Antibody Fv against Group-specific protein: substitutions at the paratope, step by step

The surface covered by this binder is a mixed one. Part of it is helical, with oily side chains beside a lysine, an asparagine and a glutamate; the rest comes from a neighbouring loop and strand, where aromatic residues sit close to more lysines. The target is Group-specific protein from Jeotgalibacillus salarius, and the sequence used may be one domain of it. The binder is an antibody Fv, a heavy chain (H:) paired with a light chain (L:). Residues are numbered sequentially along each chain. All structures and outcomes below were computed by a structure prediction model, and none has been tested at the bench.

Target sequence: MVEVKLNQEYIESEFKKELSKRLDQLEGQTLFWDMNELLRQTCMSVNFLKEHFLYEKDFPKYRVGKKWVFPAKEVSEYLLERIKQYPYE

Starting design: VH: EVQLVESGGGLVQPGGSLRLSCAASGFTEPIKKVHWVRQAPGQGLEWVAYIDDEFDYTSYADSVKGRFTISADTSKNTAYLQMNSLRAEDTAVYYCARPNPDIPPKLYGGALAYWGQGTLVTVSS VL: DIQMTQSPSSLSASVGDRVTITCRASQSISRYLAWYQQKPGKAPKLLIYSASKLQSGVPSRFSGSRSGTDFTLTISSLQPEDFATYYCQQYNYDTVRLTFGQGTKVEIK

In silico complex, binder last:
Amino acid sequence: MVEVKLNQEYIESEFKKELSKRLDQLEGQTLFWDMNELLRQTCMSVNFLKEHFLYEKDFPKYRVGKKWVFPAKEVSEYLLERIKQYPYE
Amino acid sequence: EVQLVESGGGLVQPGGSLRLSCAASGFTEPIKKVHWVRQAPGQGLEWVAYIDDEFDYTSYADSVKGRFTISADTSKNTAYLQMNSLRAEDTAVYYCARPNPDIPPKLYGGALAYWGQGTLVTVSS
Amino acid sequence: DIQMTQSPSSLSASVGDRVTITCRASQSISRYLAWYQQKPGKAPKLLIYSASKLQSGVPSRFSGSRSGTDFTLTISSLQPEDFATYYCQQYNYDTVRLTFGQGTKVEIK
């Protein structure tokens, strides 16, 4: 498991306690996605994610050790907000 | 001068292992994204594997999946191809290659502007 | 995977000839196609990217074009240094997996 960098906004909103990994919350829901899980959950190609989202300053991602992790709730909210800006045209 | 140099090729028996290296120099950014492409004697080019070490993403040709592992060590500016369970059909010159990051779309691997000289892997009894 | 069908497999030509090599993709790849030149004992050299754009340092006698899923490399006046094997390669936006055509060997007549 990759060491989680401190993210006060996310941790404070969902936080109850923390130790390494048994403090995971709800059943079946991963708190953070790795790159493969991001691809699976979004159904987007890696090239599409790189082109449109991964390098945007406001895209939710955090560096933990040498790896990026993607907070599932924040990513979902981010993508929903971006999609809402398209269809009304 | 930008340069890619492969090494680690040689003669190995079927079922054996080799690790290939691809050392990069002269690029403005560390090696994080690289392809391996191979060419059997007298044959065409075959894509083997890709790594984007920035996002911990790899992809493999079906012919090597489960046997080969691509990795990168940015502190050594070097990518690697670990080849296990080698077969005679893996005999080839192995090239590492990367796109020119200034060619649009610059964020993904595409047209391969930079190639090493290749390293020969021979798998023979 | 996207298959690239290249033709001819080989051709013989003289210095000064106009040479045309074609490549067909098994599905749409938009303009994401590259052409390479390879001489014996050497690594491939990128000639054309995005179907029709010349790589820096490549002579203007090389050109590329696209019609749907059919792609063409043209050498307008063959030079002695152009006797080589040529490959097309797709890099379609939807995948990082690359595929090459089987190659076209251009030989001196």
């Amino acid at each position: 498991m990759v060491e989680v960098k401190l993210n006060q906004e996310y941790i404070e909103s969902e936080f109850k306690k923390e130790l390494s990994k048994r403090l995971d919350q709800l059943e079946g829901q991963t708190l953070f996605w790795d790159m493969n899980e991001l691809l699976r959950q979004t159904c987007m190609s890696v090239n599409f994610l790189k082109e449109h989202f991964l390098y945007e300053k406001d895209f939710p991602k955090y560096r933990v050790g040498k790896k990026w992790v993607f907070p599932a709730k924040e990513v979902s909210e981010y993508l929903l907000e971006r999609i809402k800006q398209y269809p009304y045209e | 001068e930008v340069q890619l140099v492969e090494s680690g090729g040689g003669l190995v028996q079927p079922g054996g292992s080799l690790r290939l290296s691809c050392a990069a120099s002269g690029f403005t950014e560390p090696i994080k994204k690289v392809h391996w492409v191979r060419q059997a004697p007298g044959q065409g080019l075959e894509w083997v594997a890709y790594i984007d070490d920035e996002f911990d993403y790899t992809s493999y040709a079906d012919s090597v999946k489960g046997r080969f592992t691509i990795s990168a060590d940015t502190s050594k500016n070097t990518a690697y191809l670990q080849m296990n369970s080698l077969r005679a059909e893996d005999t080839a010159v192995y090239y590492c290659a990367r796109p020119n990051p200034d060619i649009p779309p610059k964020l993904y691997g595409g047209a391969l502007a930079y190639w090493g000289q290749g390293t020969l892997v021979t798998v023979s009894s | 995977d996207i298959q690239m069908t290249q033709s001819p497999s080989s051709l013989s030509a003289s210095v000064g000839d106009r040479v045309t090599i074609t490549c067909r993709a098994s599905q749409s790849i938009s303009r994401y196609l590259a052409w390479y030149q390879q001489k014996p004992g050497k690594a491939p050299k990128l000639l054309i990217y995005s179907a029709s754009k010349l790589q820096s340092g490549v002579p203007s006698r090389f050109s590329g074009s696209r019609s749907g899923t059919d792609f063409t490399l043209t050498i307008s006046s063959l030079q002695p240094e152009d006797f080589a094997t040529y490959y097309c390669q797709q890099y379609n936006y939807d995948t990082v997996r690359l595929t090459f055509g089987q190659g076209t060997k251009v030989e001196i007549k």

In the starting model, the second heavy-chain loop, CDR-H2, made most of the contacts. H:Asp52 formed a salt bridge with target Lys50 and H:Asp56 formed one with target Lys67. H:Glu54 hydrogen-bonded to target Trp68, while H:Phe55 and H:Tyr57 packed against oily and aromatic target residues. H:Tyr50 hydrogen-bonded to target Lys50. From the third loops, H:Tyr108 packed on target Asn47, and L:Tyr93 and L:Thr95 made backbone hydrogen bonds to that same residue. Each step below changed one residue and was compared with the parent sequence, meaning the best design so far.

The first step was H:F55W, in the middle of CDR-H2. It outperformed the starting design by a wide margin in silico and became the parent sequence. The phenylalanine had packed on target Met35, Leu54, Tyr55, Trp68 and Phe70. The tryptophan kept all of these but Phe70, added target Lys50 and Lys61, and hydrogen-bonded to target Tyr55. A larger aromatic side chain with a polar ring nitrogen probably suits this mixed pocket better. Nearby, H:Glu54 now packed on target Tyr55, and H:Asp56 hydrogen-bonded to the backbone of target Trp68.

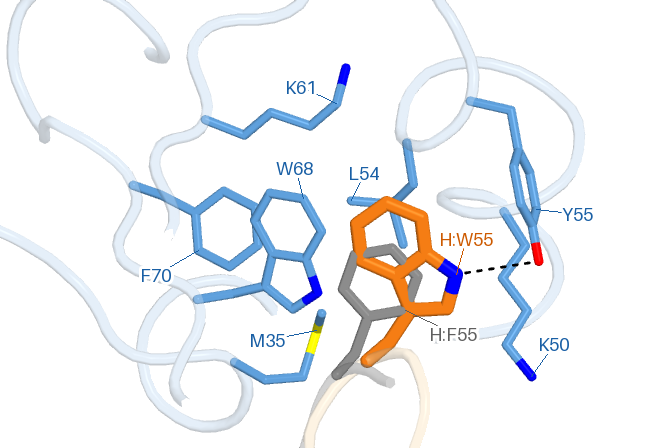
H:F55W, with the old side chain in gray, the new one in orange, and target residues Met35, Lys50, Leu54, Tyr55, Lys61, Trp68 and Phe70 in blue. Here and below, any dashes link polar atoms that lie close in one sampled model; the discussion ignores those that don't recur across predictions.

Next came H:D52Q, also in CDR-H2. It was predicted to be strongly deleterious, so the parent sequence was kept. H:Asp52 held a salt bridge with target Lys50. Glutamine is polar but uncharged and cannot replace that ionic contact, which is a likely reason for the drop. The model gave no dependable placement for this variant, so its own contacts cannot be read.

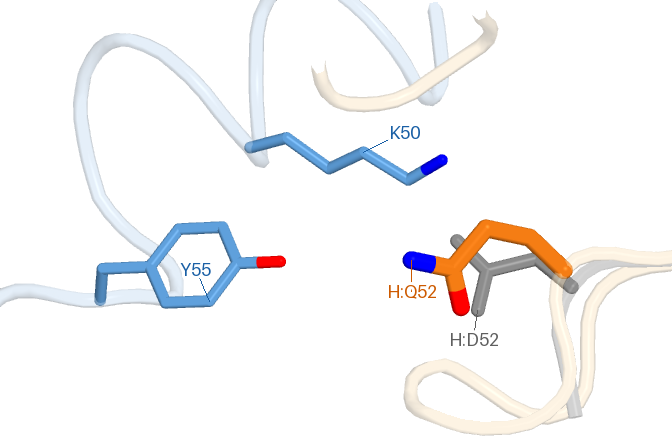
H:D52Q laid onto the pose of the earlier design, with target residues Lys50 and Tyr55.

The following step returned to the new tryptophan with H:W55Y. It underperformed the parent sequence severely in silico and was not carried forward. Tyrosine is aromatic and can form hydrogen bonds, but it is smaller than tryptophan, and it may fill the space between target Met35, Leu54, Tyr55 and Trp68 less well. That is only an inference, since the predicted binding mode was again unreliable.

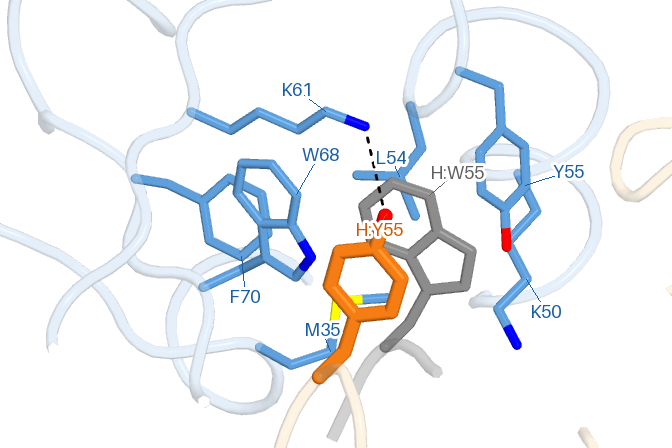
H:W55Y, with target residues Met35, Lys50, Leu54, Tyr55, Lys61, Trp68 and Phe70.

H:W55V tried a small, branched aliphatic side chain at the same position. This substitution was predicted to weaken binding greatly, and the parent sequence stayed in place. Valine has no aromatic ring and far less surface than tryptophan, so much of the packing around target Tyr55 and Trp68 would be expected to go. No trustworthy pose was available to confirm it.

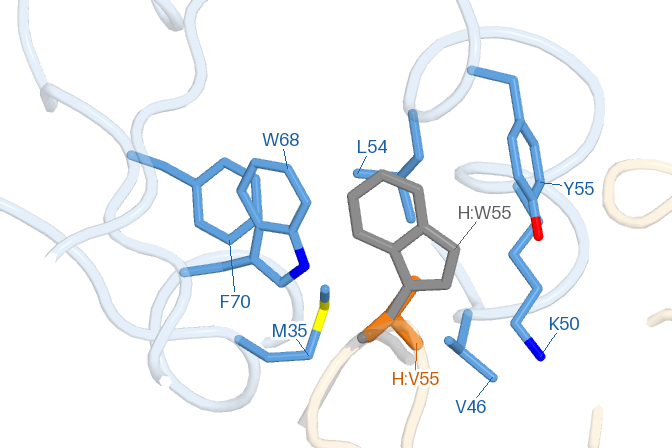
H:W55V laid onto the pose of the earlier design, with target residues Met35, Val46, Lys50, Leu54, Tyr55, Trp68 and Phe70.

With H:Y57G, the substitution moved two residues along CDR-H2. It too was predicted to be highly deleterious and was set aside. H:Tyr57 had packed on target Met35, Leu39 and Val46, an oily stretch of the helical surface. Glycine has no side chain to cover them, which plausibly accounts for the loss, although the model did not place this variant with confidence.

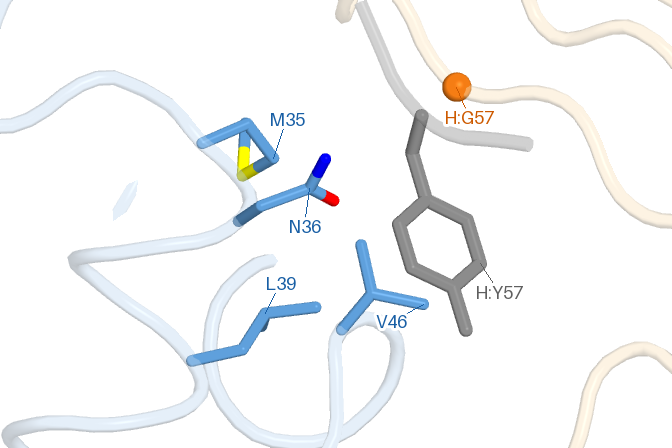
H:Y57G, with target residues Met35, Asn36, Leu39 and Val46.

Attention then turned to the light chain and L:Y93T, in CDR-L3. The change was predicted to be neutral, and the parent sequence was retained. The tyrosine had packed on target Phe48 and Glu51 and hydrogen-bonded to Glu51; threonine lost all of that. What survived was the backbone hydrogen bond to target Asn47, which does not depend on the side chain. Its survival may help explain why so little changed.

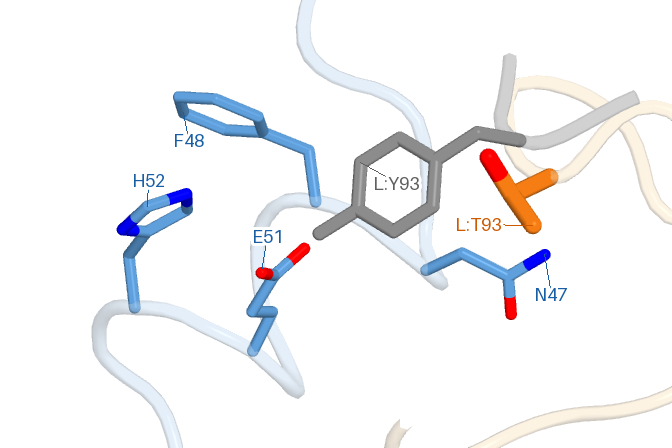
L:Y93T, with target residues Asn47, Phe48, Glu51 and His52.

L:V96T followed, three residues further along CDR-L3. It outperformed the parent sequence in silico by a clear but not dramatic margin and was carried forward. Both valine and threonine only grazed target Val46 and Asn47, and the one recorded change elsewhere was a loss, that of the hydrogen bond from H:Tyr50 to target Lys50. The contacts therefore do not explain the gain.

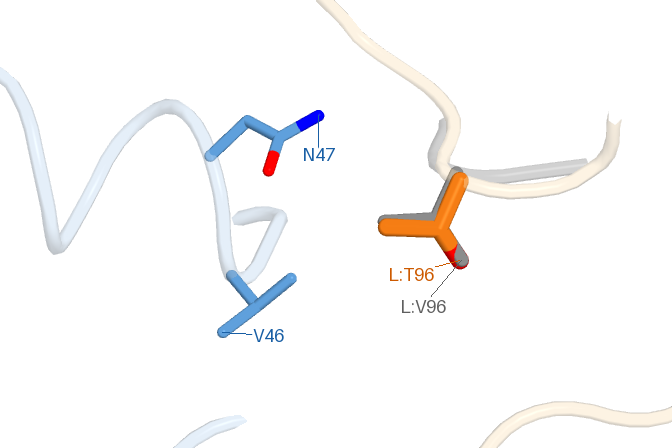
L:V96T, with target residues Val46 and Asn47.

H:Y50F, at the start of CDR-H2, removed a single hydroxyl group. It was predicted to weaken binding by a large amount and was rejected. In the parent sequence H:Tyr50 made only slight contact with target Lys50, and the phenylalanine made no lasting contact at all. The hydrogen bond from H:Asp56 to the backbone of target Trp68 also disappeared. A polar hydroxyl may be more at home near a lysine than a bare ring, but such small contact changes hardly account for so large a drop.

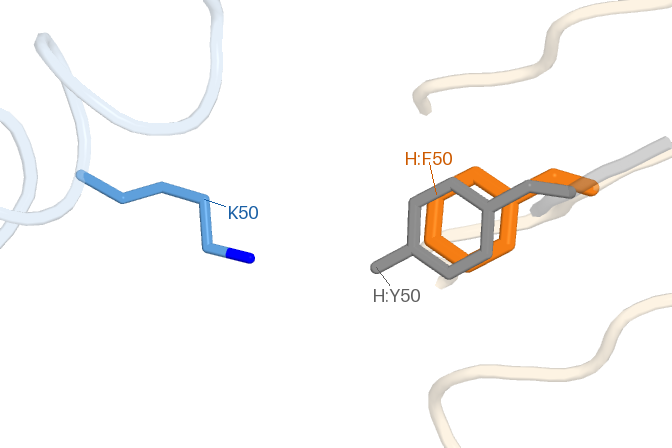
H:Y50F, with target residue Lys50.

Position 55 was then revisited with H:W55F, which restored the original phenylalanine alongside L:Thr96. It underperformed badly in silico, and the tryptophan stayed. Phenylalanine still packed on target Met35, Leu54, Tyr55 and Trp68, but it lost Lys50, Lys61 and the hydrogen bond to Tyr55. The smaller ring probably reaches less of the surface. H:Glu54 also lost a backbone hydrogen bond to target Arg63.

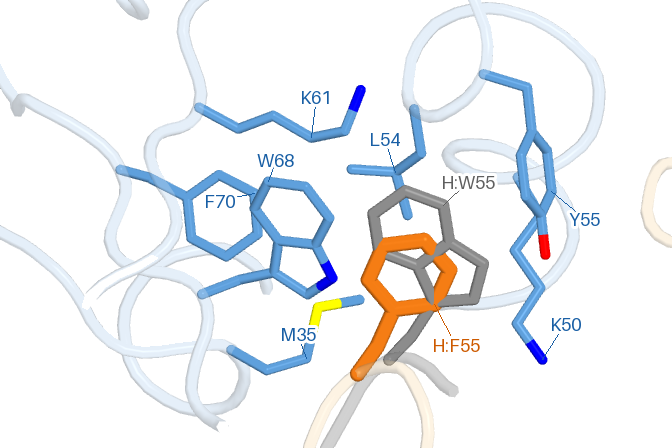
H:W55F, with target residues Met35, Lys50, Leu54, Tyr55, Lys61, Trp68 and Phe70.

The next substitution, H:K33Q, was in CDR-H1. It was predicted to be beneficial, a plain improvement, and it joined the parent sequence. Both side chains touched target Lys50 only lightly. Two lysines close together carry like charges, so a neutral glutamine probably eases some repulsion. In the new model H:Pro105, in CDR-H3, also packed on target Tyr55.

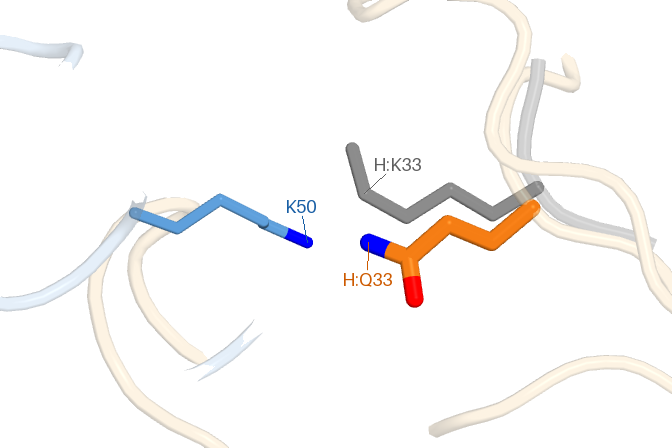
H:K33Q, with target residue Lys50.

H:W55M tested a long, flexible, non-aromatic side chain in place of the tryptophan. It was predicted to be strongly deleterious and was dropped. Methionine still packed on target Met35, Lys50, Leu54 and Tyr55, but it gave up Lys61, Trp68 and the hydrogen bond to Tyr55. Being slimmer and lacking a ring, it probably covers this pocket less fully. The contact between H:Pro105 and target Tyr55 was lost as well.

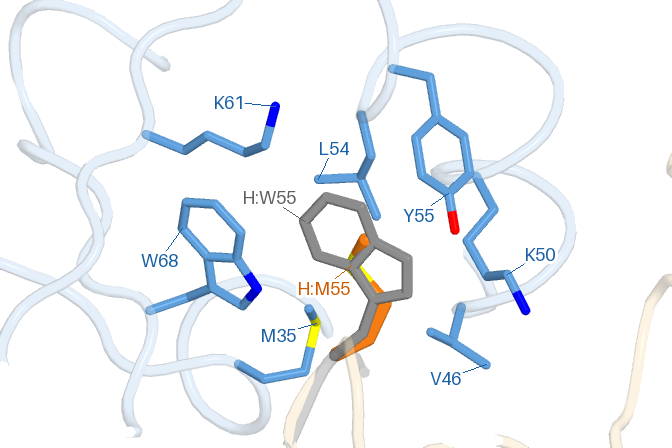
H:W55M, with target residues Met35, Val46, Lys50, Leu54, Tyr55, Lys61 and Trp68.

H:W55F was then repeated, this time with H:Gln33 in place. The result was again far below the parent sequence in silico, and tryptophan was kept. Phenylalanine now held every packing partner except target Lys61, but the hydrogen bond to target Tyr55 was missing. H:Asp56 lost its hydrogen bond to the backbone of target Trp68, while L:Tyr93 and L:Thr95 gained backbone hydrogen bonds to target Ser45 and Asn47. Those gains evidently did not compensate, and the smaller ring remains the likeliest cause.

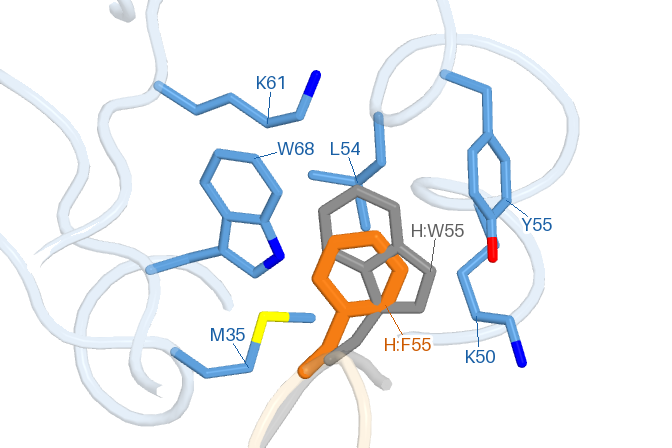
H:W55F in the later parent sequence, with target residues Met35, Lys50, Leu54, Tyr55, Lys61 and Trp68.

L:Y93N put a short polar side chain in CDR-L3. It was predicted to be deleterious, though not among the most damaging changes, and was not adopted. The tyrosine had packed on target Asn47 and Phe48 and hydrogen-bonded to Glu51 and to the backbone of Asn47. Asparagine kept the hydrogen bond to Glu51 but lost the packing, probably because it has no ring to lay against those residues. Its own backbone bonded to target Ser45 instead of Asn47, and L:Thr95 took up a backbone bond to Asn47.

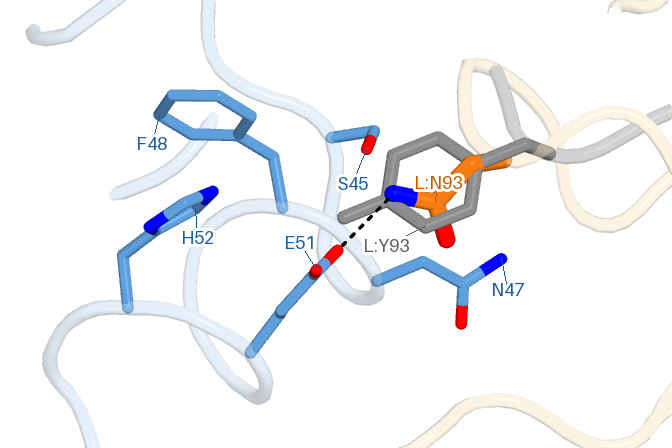
L:Y93N, with target residues Ser45, Asn47, Phe48, Glu51 and His52.

L:D94Y changed the neighbouring residue. It underperformed the parent sequence in silico by a clear margin and was left out. The aspartate had only skimmed target Ser45, and the tyrosine did little more, adding a faint touch on Phe48. Larger shifts occurred elsewhere: H:Lys106 moved from target Tyr55 to a salt bridge with Glu51, and H:Pro105 and H:Tyr108 lost their packing on Tyr55 and Asn47. The bulkier side chain may have disturbed the fit of the loops, though the contacts do not settle the matter.

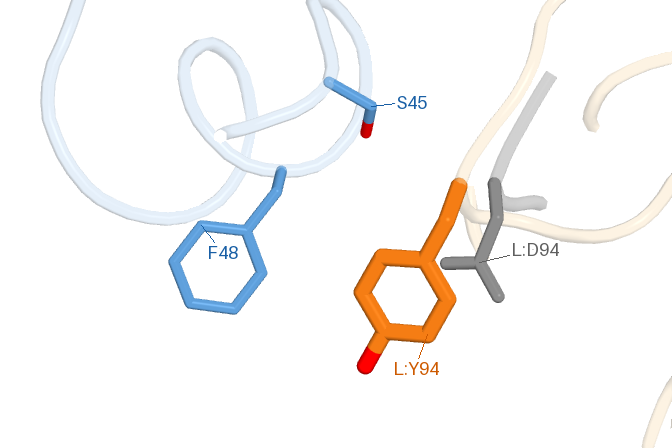
L:D94Y, with target residues Ser45 and Phe48.

L:Y93L placed an oily, non-aromatic side chain at position 93. It was predicted to weaken binding strongly, and the parent sequence stood. Leucine packed on target Asn47 and Glu51 and formed backbone hydrogen bonds to Ser45 and Phe48, but it cannot make the side-chain hydrogen bonds that tyrosine made to Glu51 and the Asn47 backbone. That loss of polarity may have contributed. Packing by H:Asp56 on target Lys67, H:Lys106 on Tyr55 and H:Tyr108 on Asn47 vanished too.

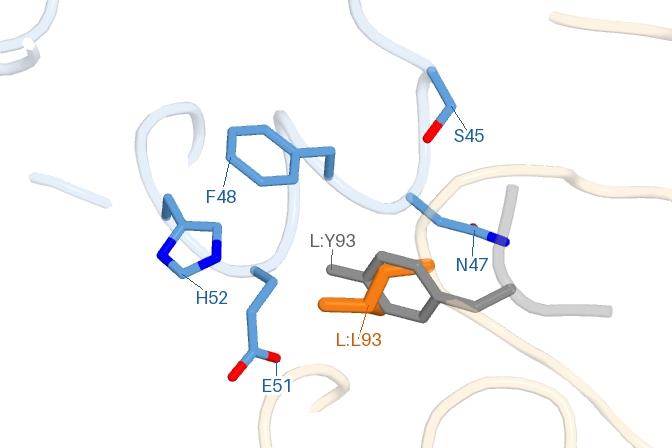
L:Y93L, with target residues Ser45, Asn47, Phe48, Glu51 and His52.

The overall best design therefore carried H:F55W, L:V96T and H:K33Q, and was predicted to be far better than the starting design.

Final design: VH: EVQLVESGGGLVQPGGSLRLSCAASGFTEPIKQVHWVRQAPGQGLEWVAYIDDEWDYTSYADSVKGRFTISADTSKNTAYLQMNSLRAEDTAVYYCARPNPDIPPKLYGGALAYWGQGTLVTVSS VL: DIQMTQSPSSLSASVGDRVTITCRASQSISRYLAWYQQKPGKAPKLLIYSASKLQSGVPSRFSGSRSGTDFTLTISSLQPEDFATYYCQQYNYDTTRLTFGQGTKVEIK

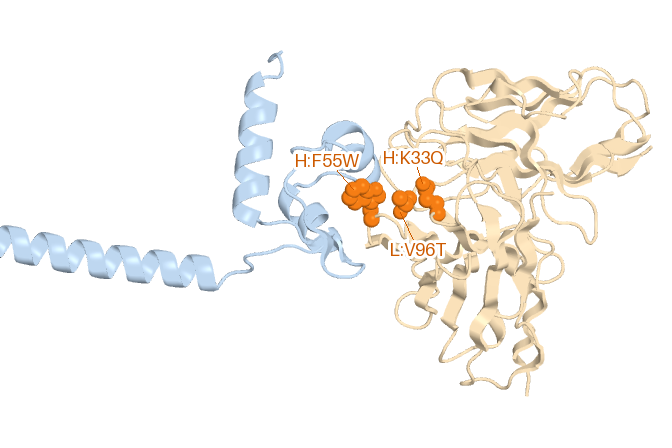
The whole final complex, with the target in pale blue, the binder in pale orange, and the side chains that differ from the starting design as orange spheres.

For this target, the predictions favor an interface built around CDR-H2. Position H:55 calls for tryptophan: tyrosine, phenylalanine, methionine and valine all fell far short against target Met35, Lys50, Leu54, Tyr55, Lys61 and Trp68. H:52 favors a negative charge facing target Lys50, and H:57 a large side chain over the oily helical patch, though each rests on one substitution. H:50 favors tyrosine over phenylalanine, for reasons the contacts leave unclear. At H:33, neutral glutamine is preferred to lysine near target Lys50. On the light chain, tyrosine at L:93 is the safest choice: threonine was neutral in an earlier parent sequence, whereas asparagine and leucine were worse in a later one. L:94 favors aspartate over tyrosine, and L:96 threonine over valine, without a clear contact-based reason. The things to avoid are shrinking the side chain at H:55, removing the one at H:57, giving up the charge at H:52, and placing extra positive charge beside target Lys50.